The starting design is an antibody Fv against Enhancer of yellow 2 transcription factor from the melanogaster group of fruit flies. It sits on a mostly helical surface, held by its three VH loops.

Target sequence: MPNSKETGTDPDPVDDLKLSGSDSVALKDLLQKRLLECGWRKDIEEMIRHTIEERGVANLSRDQLAAEIVPHARALVPDVIKKEMLMRVRAALESSLPPEKN

Starting design: VH: EVQLVESGGGLVQPGGSLRLSCAASGFYFKINPMNWVRQAPGKGLEWVGEIRIKANDYTTHYAESVKGRFTISRDDSKNSLYLQMNSLKTEDTAVYYCARSEYYSPGSGYLYASFDPWGQGTTVTVSS VL: DIVMTQTPLSLSVTPGQPASISCKSSQSLVLSNGITLLNWVLQKPGQSPQRLIYEVSNRASGVPDRFSGSGSGTDFTLKISRVEAEDVGVYYCMQGVVPTTFGQGTKLEIK

Predicted starting complex, target first:
């Protein structure tokens, strides 16, 4: 019988847990799949192409391009995907808690 | 060169409607949240609202003074930002600017920390 | 809404002399990631606003190094080490948390 309302009590017990190696790999694979499905990689590729066209290939180092692209790439991750990943991380951590019957 | 150009201002009577446009060029428009800011004659700057990007499901936020009357939209394929103004009041008389939200925090993602550039503005006069 | 309070609202400065503008916020502008969302905007006579300083102390592109910003938490300052004629205009502090708010503006004049 889950409690859907916050009680304002002590810290969530999952805060002290760490993901298993297999859960970590599964969640990373799921994240990559979600990003591919939503067109995130395509948006990054378009952004890179626009930057190169505007600046010219000879005027950009690899480090300069990365510094300009990376903050925008992180910002392009859809909020719905961030929320799904956080929910799945929490669920995976909670599944590592001892069963209440034992 | 990065530019924002507003248009669509004019004279309108109280209770009327007007639609403003902002044409963007020189940057990859669809990765930036966009804002409307206004300035009444002889007064300071007042933020009107924002529209975020596709990653944020194009969410909008508005100043309380315009909520329910103004609607911000964007068309990423046309590099264009819009402000639909309904039920206009005399206190909506102002120069309206569009402004691009700029990132400046590496690694933390999308932050609405500053506006750069600003457009040149378009004047809206609401008067009987 | 976060209230931004500027002092003074008007400033008359002899060319070559320093100027200082204070901005106070009604609550901390520091985010959980340590970023402080305080900006300075300049509006020269007859022009649209332009970004001057972002994230407290970073000068926007093309802004002379005689402009500097400082402060923390709720208390911020813009300084001009030697005022020049082209510095006239209205200076606004601005906080970047939605709903975005501006100070009242400080009009800088040359006397």
């Amino acid at each position: 019988m889950p409690n859907s309302k916050e009680t304002g009590t002590d810290p969530d017990p999952v805060d002290d847990l760490k993901l298993s190696g297999s859960d970590s790999v599964a969640l990373k694979d799921l994240l990559q799949k979600r990003l591919l499905e939503c067109g995130w990689r395509k948006d990054i590729e378009e952004m890179i192409r626009h930057t190169i066209e505007e600046r010219g290939v000879a005027n950009l180092s690899r480090d300069q391009l990365a510094a300009e692209i990376v903050p925008h790439a992180r910002a392009l991750v859809p909020d719905v995907i961030k929320k799904e990943m956080l929910m799945r991380v929490r669920a995976a951590l909670e599944s590592s808690l001892p069963p209440e019957k034992n | 060169e990065v530019q924002l150009v507003e248009s669509g201002g004019g004279l309108v009577q109280p209770g009327g409607s007007l639609r403003l446009s902002c044409a963007a060029s020189g940057f990859y428009f669809k990765i930036n949240p966009m804002n409307w800011v206004r300035q009444a004659p002889g007064k300071g700057l007042e933020w009107v609202g924002e529209i975020r990007i596709k990653a944020n499901d194009y969410t909008t936020h508005y100043a309380e003074s315009v909520k329910g009357r103004f609607t911000i939209s964007r068309d990423d394929s046309k590099n264009s930002l819009y402000l639909q103004m309904n039920s206009l009041k005399t206190e909506d008389t102002a120069v309206y600017y569009c402004a691009r939200s700029e990132y400046y925090s590496p690694g933390s993602g999308y932050l609405y920390a500053s506006f750069d550039p600003w457009g040149q503005g378009t004047t809206v006069t609401v008067s009987s | 809404d976060i209230v931004m309070t500027q002092t003074p609202l008007s400033l008359s400065v002899t060319p070559g002399q320093p100027a200082s503008i204070s901005c106070k916020s009604s609550q901390s502008l520091v985010l959980s990631n340590g970023i402080t969302l305080l900006n300075w905007v300049l509006q020269k006579p007859g022009q649209s606003p332009q970004r001057l300083i972002y994230e407290v102390s970073n000068r926007a592109s093309g802004v002379p190094d005689r402009f500097s910003g400082s402060g923390s938490g709720t208390d911020f300052t813009l300084k001009i080490s030697r005022v020049e004629a082209e510095d006239v205009g209205v200076y606004y502090c601005m906080q970047g948390v939605v709903p975005t708010t501006f100070g009242q503006g400080t009009k800088l004049e040359i006397k």

All structures and outcomes here are computed, and none has been checked by experiment. Numbering is sequential along each chain, and residues without a VH or VL label are the target's.

In CDR-H1, VH Tyr28 hydrogen-bonds to Glu46 and lies against Glu46, Met47 and His50. VH Lys30 forms salt bridges with Asp43 and Glu46, and VH Ile31 nestles against Met47, His72 and Leu76. In CDR-H2, VH Ala55 rests on Leu76 and pairs its backbone with that of Asp79, which also hydrogen-bonds to VH Asn56. In CDR-H3, VH Tyr103 covers His72 and Ala75, and VH Gly107 makes a backbone hydrogen bond to Arg74. This design is the first template.

## Mutant 1

The mutations are VH Gly26Asp/Tyr28Ala/Tyr103Glu/Tyr110Asp. They remove the rings on the Glu46 and His72 patches, while VH Gly26 and VH Tyr110 only graze Glu54 and Ala75, respectively.

The combination is predicted to be deleterious, and the template stays. No reliable pose emerges, plausibly because aromatic surface is lost and carboxylates are added near an already acidic helix.

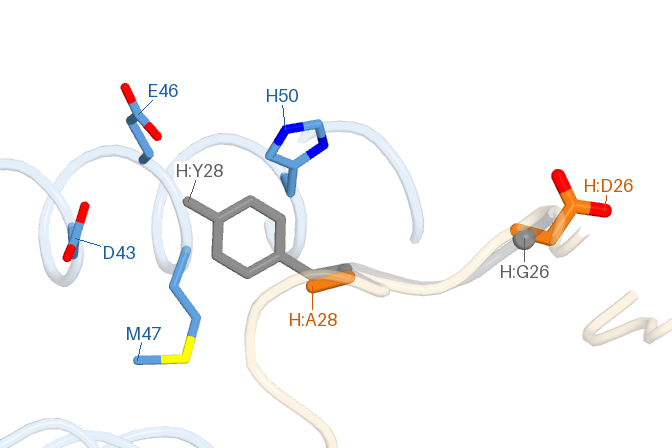
VH Gly26Asp/Tyr28Ala is overlaid on the template's pose, with old side chains gray, new ones orange, and target Asp43, Glu46, Met47 and His50 blue. Dashes in these pictures mark polar contacts in a single prediction; the text follows the consensus of the predictions, so the two can differ.

## Mutant 2

In VH Asn56Met/Pro106Glu/Ser108Met/Tyr110Phe, the main contact at stake is the hydrogen bond from VH Asn56 to Asp79. VH Ser108 brushes Arg74, VH Tyr110 brushes Ala75, and VH Pro106 has no lasting contact.

This mutant comes out far behind in the prediction and is dropped. It cannot be placed with confidence. Methionine cannot replace the amide's hydrogen bond, and losing proline may loosen CDR-H3, but these effects cannot be separated.

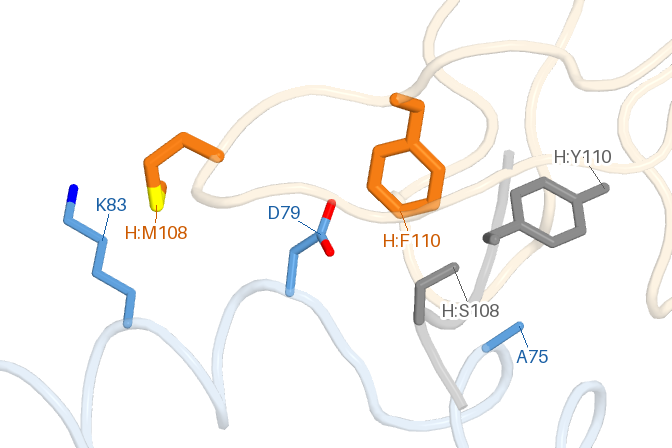
VH Ser108Met/Tyr110Phe is laid onto the template's pose beside target Ala75, Asp79 and Lys83.

## Mutant 3

VH Ile31Ser/Tyr103Ile shrinks two side chains that meet at His72. The old isoleucine also touches Met47 and Leu76, and the old tyrosine Ala75.

Predicted affinity is much higher, and this becomes the template. VH Ser31 hydrogen-bonds to His72 while staying against it and Leu76, and VH Ile103 settles on Pro71 and His72. Elsewhere, VH Tyr28 gains a hydrogen bond to the Asp43 backbone and VH Tyr110 gains one to Lys82, although VH Lys30 loses its bridge to Asp43. Probably the hydroxyl suits the polar imidazole and the smaller pair lets the loops seat better.

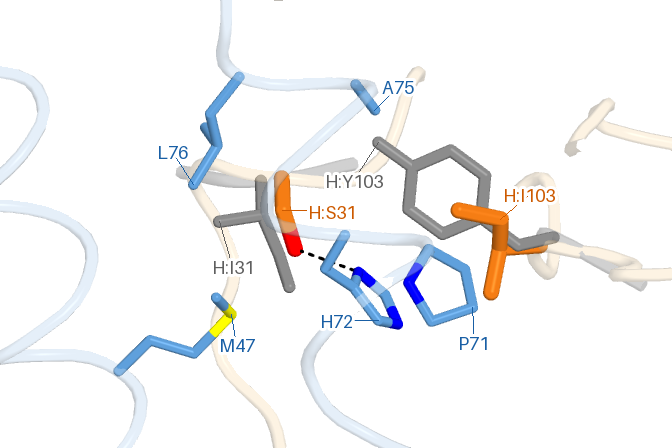
VH Ile31Ser/Tyr103Ile is shown with target Met47, Pro71, His72, Ala75 and Leu76.

## Mutant 4

Next is VH Lys30Tyr/Ser105Arg/Ser108Glu/Tyr112Lys. In order, the old residues supply the Glu46 salt bridge, packing against Pro71, a backbone hydrogen bond to Arg74 and a light touch on Ala75.

The set is predicted to be strongly deleterious and is not kept. No dependable pose is found. Likely costs are the lost charge pair and long, charged side chains crowding CDR-H3.

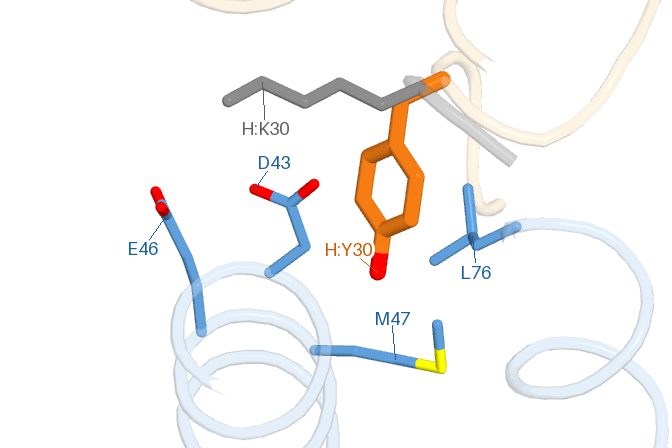
VH Lys30Tyr appears with target Asp43, Glu46, Met47 and Leu76.

## Mutant 5

VH Gly26Ala/Phe27Tyr/Ser31Ala/Tyr112Arg changes the serine bonded to His72 and three peripheral residues. VH Gly26 skims Glu54, VH Phe27 skims His50 and Glu54, and VH Tyr112 skims Ala75.

Predicted affinity is much lower, so the template stands. VH Tyr27 now leans on His50 and VH Lys30 regains Asp43, but VH Ala31 hardly reaches His72 or Leu76. VH Tyr28 loses its Glu46 hydrogen bond and His50 packing, and VH Tyr110 comes off Arg74. The missing hydroxyl may matter, suggesting that small size alone is not enough at VH position 31.

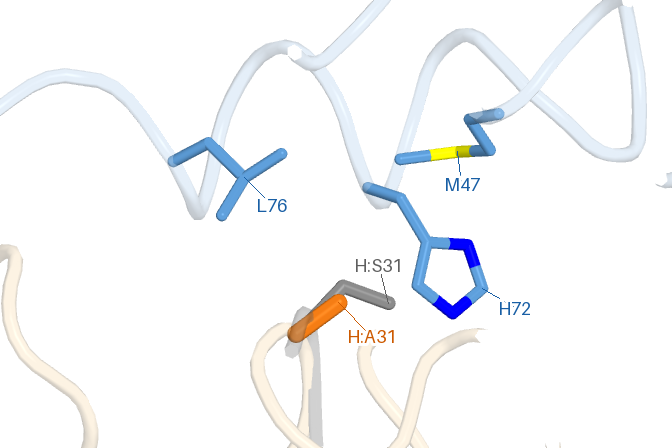
VH Ser31Ala is drawn with target Met47, His72 and Leu76.

## Mutant 6

This mutant pairs VH Arg52Lys with VL Val97Phe. Neither old residue touches the target consistently.

The pair is predicted to be roughly neutral, leaving the template unchanged. VH Lys52 still makes no stable contact, while VL Phe97 lies against Lys5. That residue is near the target's possibly mobile N-terminus, where extra packing may be worth little.

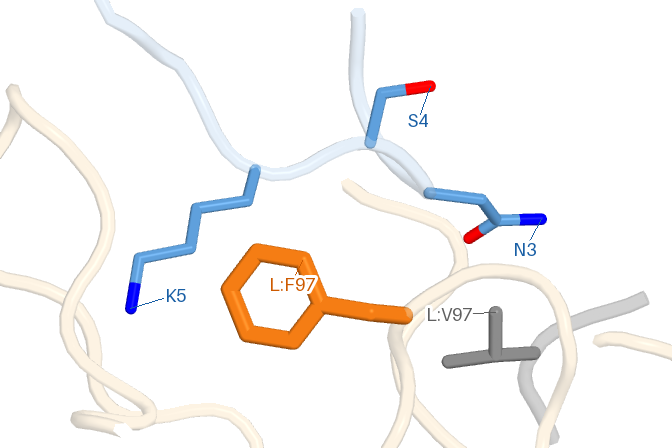
VL Val97Phe is shown with target Asn3, Ser4 and Lys5.

## Mutant 7

Here VH Gly26Val/Asn32Tyr/Arg52Lys is combined with VL Gly96Leu. VH Gly26 and VH Asn32 just reach Glu54 and His72, respectively, and the other two have no regular partner.

The mutant comes out ahead in the prediction, and all four mutations enter the template. VH Tyr32 both packs against His72 and hydrogen-bonds to it. VH Val26 only grazes His50 and Glu54, and VH Lys52 and VL Leu96 make no lasting contact. The tyrosine, offering histidine both a ring and a polar partner, is a plausible explanation, though it is not tested alone.

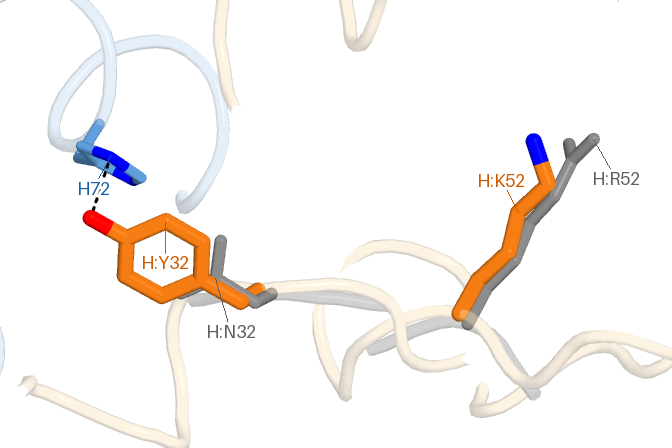
VH Asn32Tyr/Arg52Lys is shown with target His72.

## Mutant 8

VH Tyr28Lys/Gly109Asp/Tyr110Arg/Tyr112Val alters both ends of the interface. VH Tyr28 spans Asp43 to His50, while VH Tyr110 rests on Arg74 and Ala75 and bonds to Lys82. VH Gly109 lightly touches Arg74, and VH Tyr112 His72 and Ala75.

The prediction puts it far behind the template, with no trustworthy pose. Flexible cations probably replace the rings poorly, and VH Arg110 could be repelled by Arg74 and Lys82.

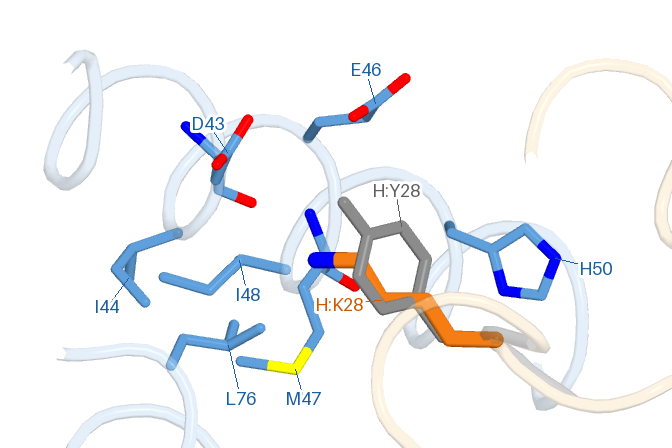
VH Tyr28Lys is overlaid on the template's pose near target Asp43, Glu46, Met47 and His50.

## Mutant 9

VH Val26Tyr/Tyr28Lys is confined to CDR-H1. The valine brushes His50 and Glu54, and the old tyrosine bonds to Glu46 and the Asp43 backbone while covering Met47 and His50.

Predicted affinity falls sharply, and the pair is discarded. The Fv has no well-defined placement. Lysine might seem to suit the nearby acids, but apparently neither its charge nor a ring two positions away replaces the original tyrosine.

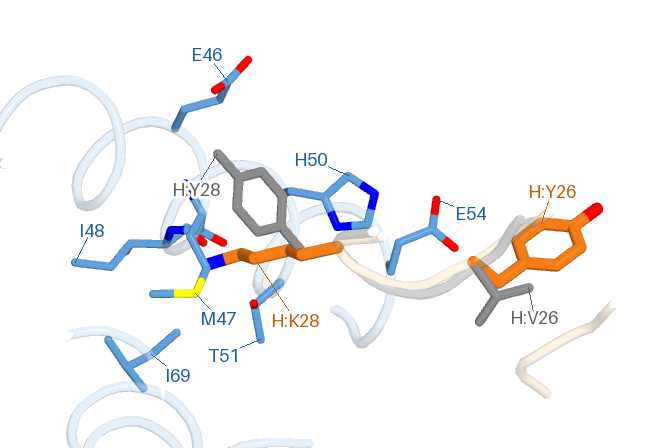
VH Val26Tyr/Tyr28Lys is laid onto the template's pose with target Glu46, Met47, His50 and Glu54.

## Mutant 10

The mutations are VH Ser31Arg/Tyr112Asn. The serine bonds to His72 through both backbone and side chain and contacts Leu76, while the tyrosine skims His72 and Ala75.

This one comes out behind in the prediction and is not carried forward. VH Arg31 keeps a hydrogen bond to His72 and lies along it and Ala75, but the pose shifts. VH Tyr32 loses its His72 bond, VH Ile103 leaves Pro71 and His72, and VH Asn112 has no stable contact. Arginine's bulk may displace its neighbours.

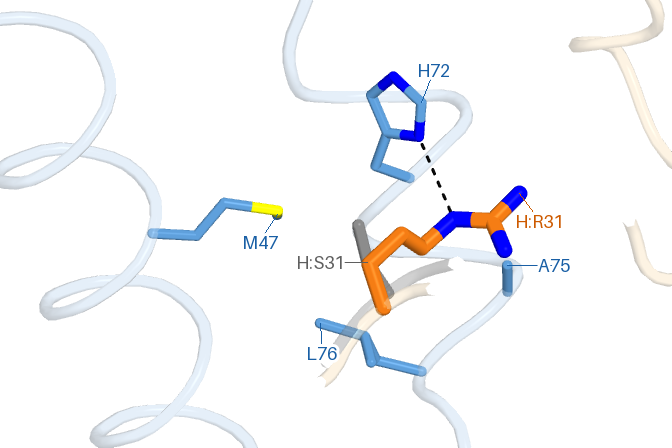
VH Ser31Arg appears with target Met47, His72, Ala75 and Leu76.

## Mutant 11

VH Ser31Ile/Ser105Gly restores the starting residue beside His72 and Leu76 and removes a side chain resting on Pro71.

It is predicted to be highly deleterious, and the template is retained. VH Ile31 contacts Met47, His72 and Leu76 without the serine's hydrogen bonds, and VH Gly105 loses Pro71. The pose moves, breaking the contacts of VH Tyr28 with Asp43, VH Ser108 with Arg74 and VH Tyr110 with Ala75. This fits a preference for a small polar residue beside His72, though the glycine may contribute.

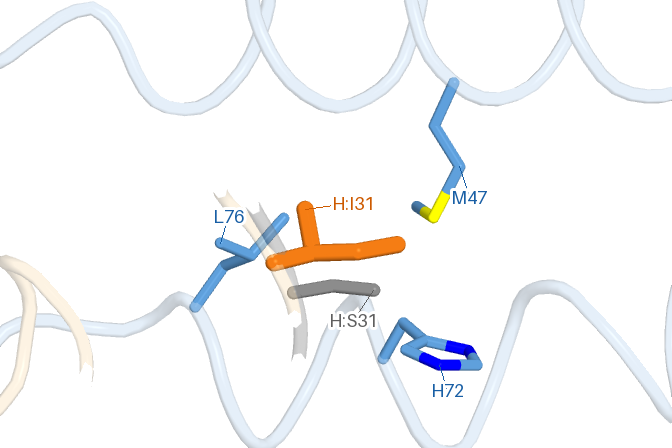
VH Ser31Ile is drawn with target Met47, His72 and Leu76.

## Mutant 12

VH Tyr28Arg/Ser31Ile replaces the ring on Glu46, Met47 and His50, along with the serine bonded to His72.

Predicted affinity is far lower than the template's. No convincing pose forms, presumably because both CDR-H1 footholds are disturbed at once.

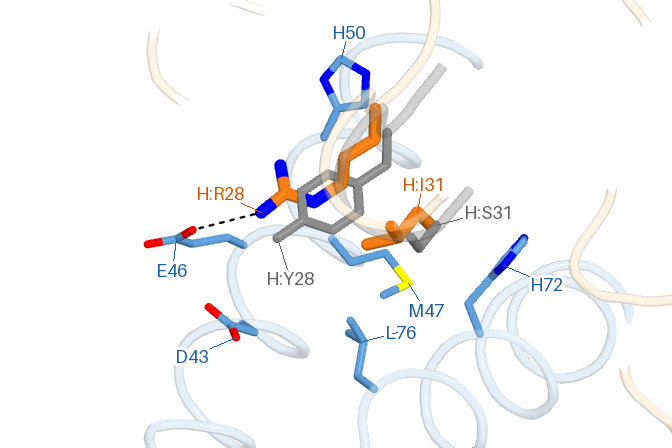
VH Tyr28Arg/Ser31Ile is shown with target Asp43, Glu46, Met47, His50, His72 and Leu76.

## Mutant 13

VH Val26Ile/Tyr28Arg/Ser31Asn/Ile53Thr changes the same partners of Glu46 and His72. It also alters the slight contacts of VH Val26 with His50 and Glu54, and of VH Ile53 with Ala75 and Leu76.

The mutant lands far behind in the prediction and is set aside. With its pose uncertain, there is no telling whether asparagine could serve His72, and the lost tyrosine remains a suspect.

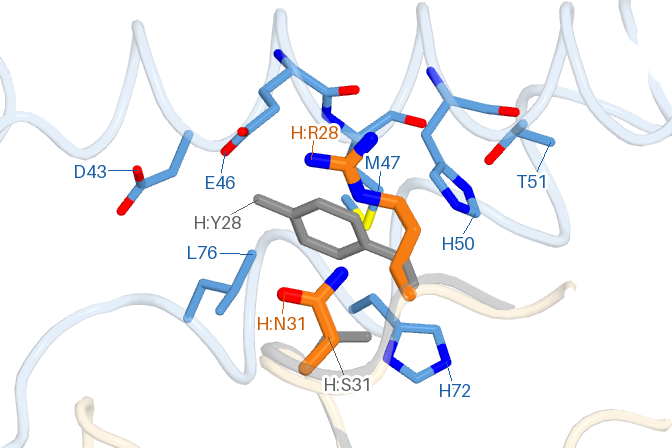
VH Tyr28Arg/Ser31Asn is overlaid on the template's pose with target Glu46, Met47, His50, His72 and Leu76.

## Mutant 14

VH Phe27Val/Tyr28Ala trims adjacent aromatics. The phenylalanine just reaches His50, whereas the tyrosine engages Asp43, Glu46, Met47 and His50.

The pair is predicted to be strongly deleterious, and the template stays. There is no reliable pose even though no charge is added, which points to lost packing and hydrogen bonds, or perhaps an altered loop shape.

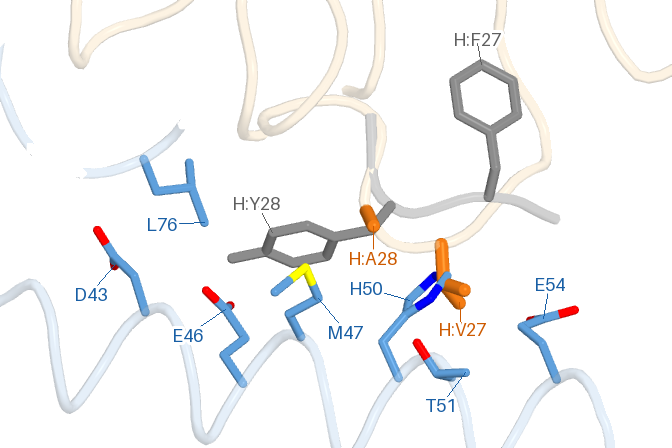
VH Phe27Val/Tyr28Ala is laid onto the template's pose with target Asp43, Glu46, Met47 and His50.

## What the predictions favor

The best design is mutant 7, with predicted affinity far above the start and a confidently modelled interface. It carries VH Gly26Val/Ile31Ser/Asn32Tyr/Arg52Lys/Tyr103Ile and VL Gly96Leu.

Final design: VH: EVQLVESGGGLVQPGGSLRLSCAASVFYFKSYPMNWVRQAPGKGLEWVGEIKIKANDYTTHYAESVKGRFTISRDDSKNSLYLQMNSLKTEDTAVYYCARSEIYSPGSGYLYASFDPWGQGTTVTVSS VL: DIVMTQTPLSLSVTPGQPASISCKSSQSLVLSNGITLLNWVLQKPGQSPQRLIYEVSNRASGVPDRFSGSGSGTDFTLKISRVEAEDVGVYYCMQLVVPTTFGQGTKLEIK

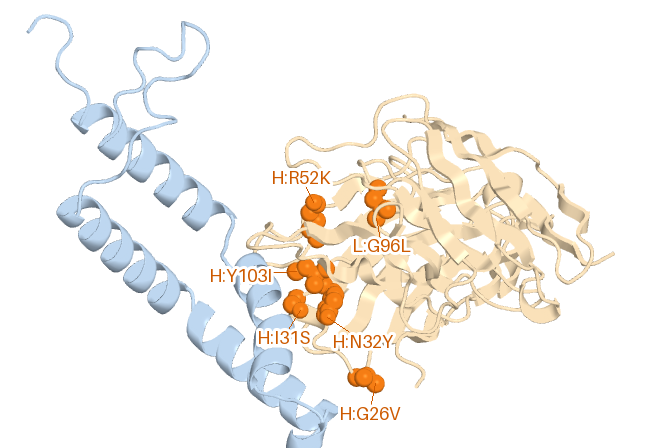
The whole final complex is shown with the target pale blue, the binder pale orange and side chains that differ from the start as orange spheres.

Because mutations always come in groups, preferences at single positions are inferences. The predictions favor tyrosine at VH 28, bonding to Asp43 and Glu46 and covering Met47 and His50, with VH Lys30 pairing with Glu46. Around His72 they favor a small hydroxyl side chain at VH 31, a hydrogen-bonding aromatic at VH 32 and a compact aliphatic at VH 103, which shares Pro71 with VH Ser105. VH Ala55 and VH Asn56 hold Asp79, the VH Ser108 backbone holds Arg74, and VH Tyr110 offers a ring to Arg74 and Ala75 and a hydrogen bond to Lys82.

They disfavor combinations that trade VH Tyr28 for alanine or a cation, enlarge VH Ser31 or remove its hydroxyl, or add charges to the contacting stretch of CDR-H3.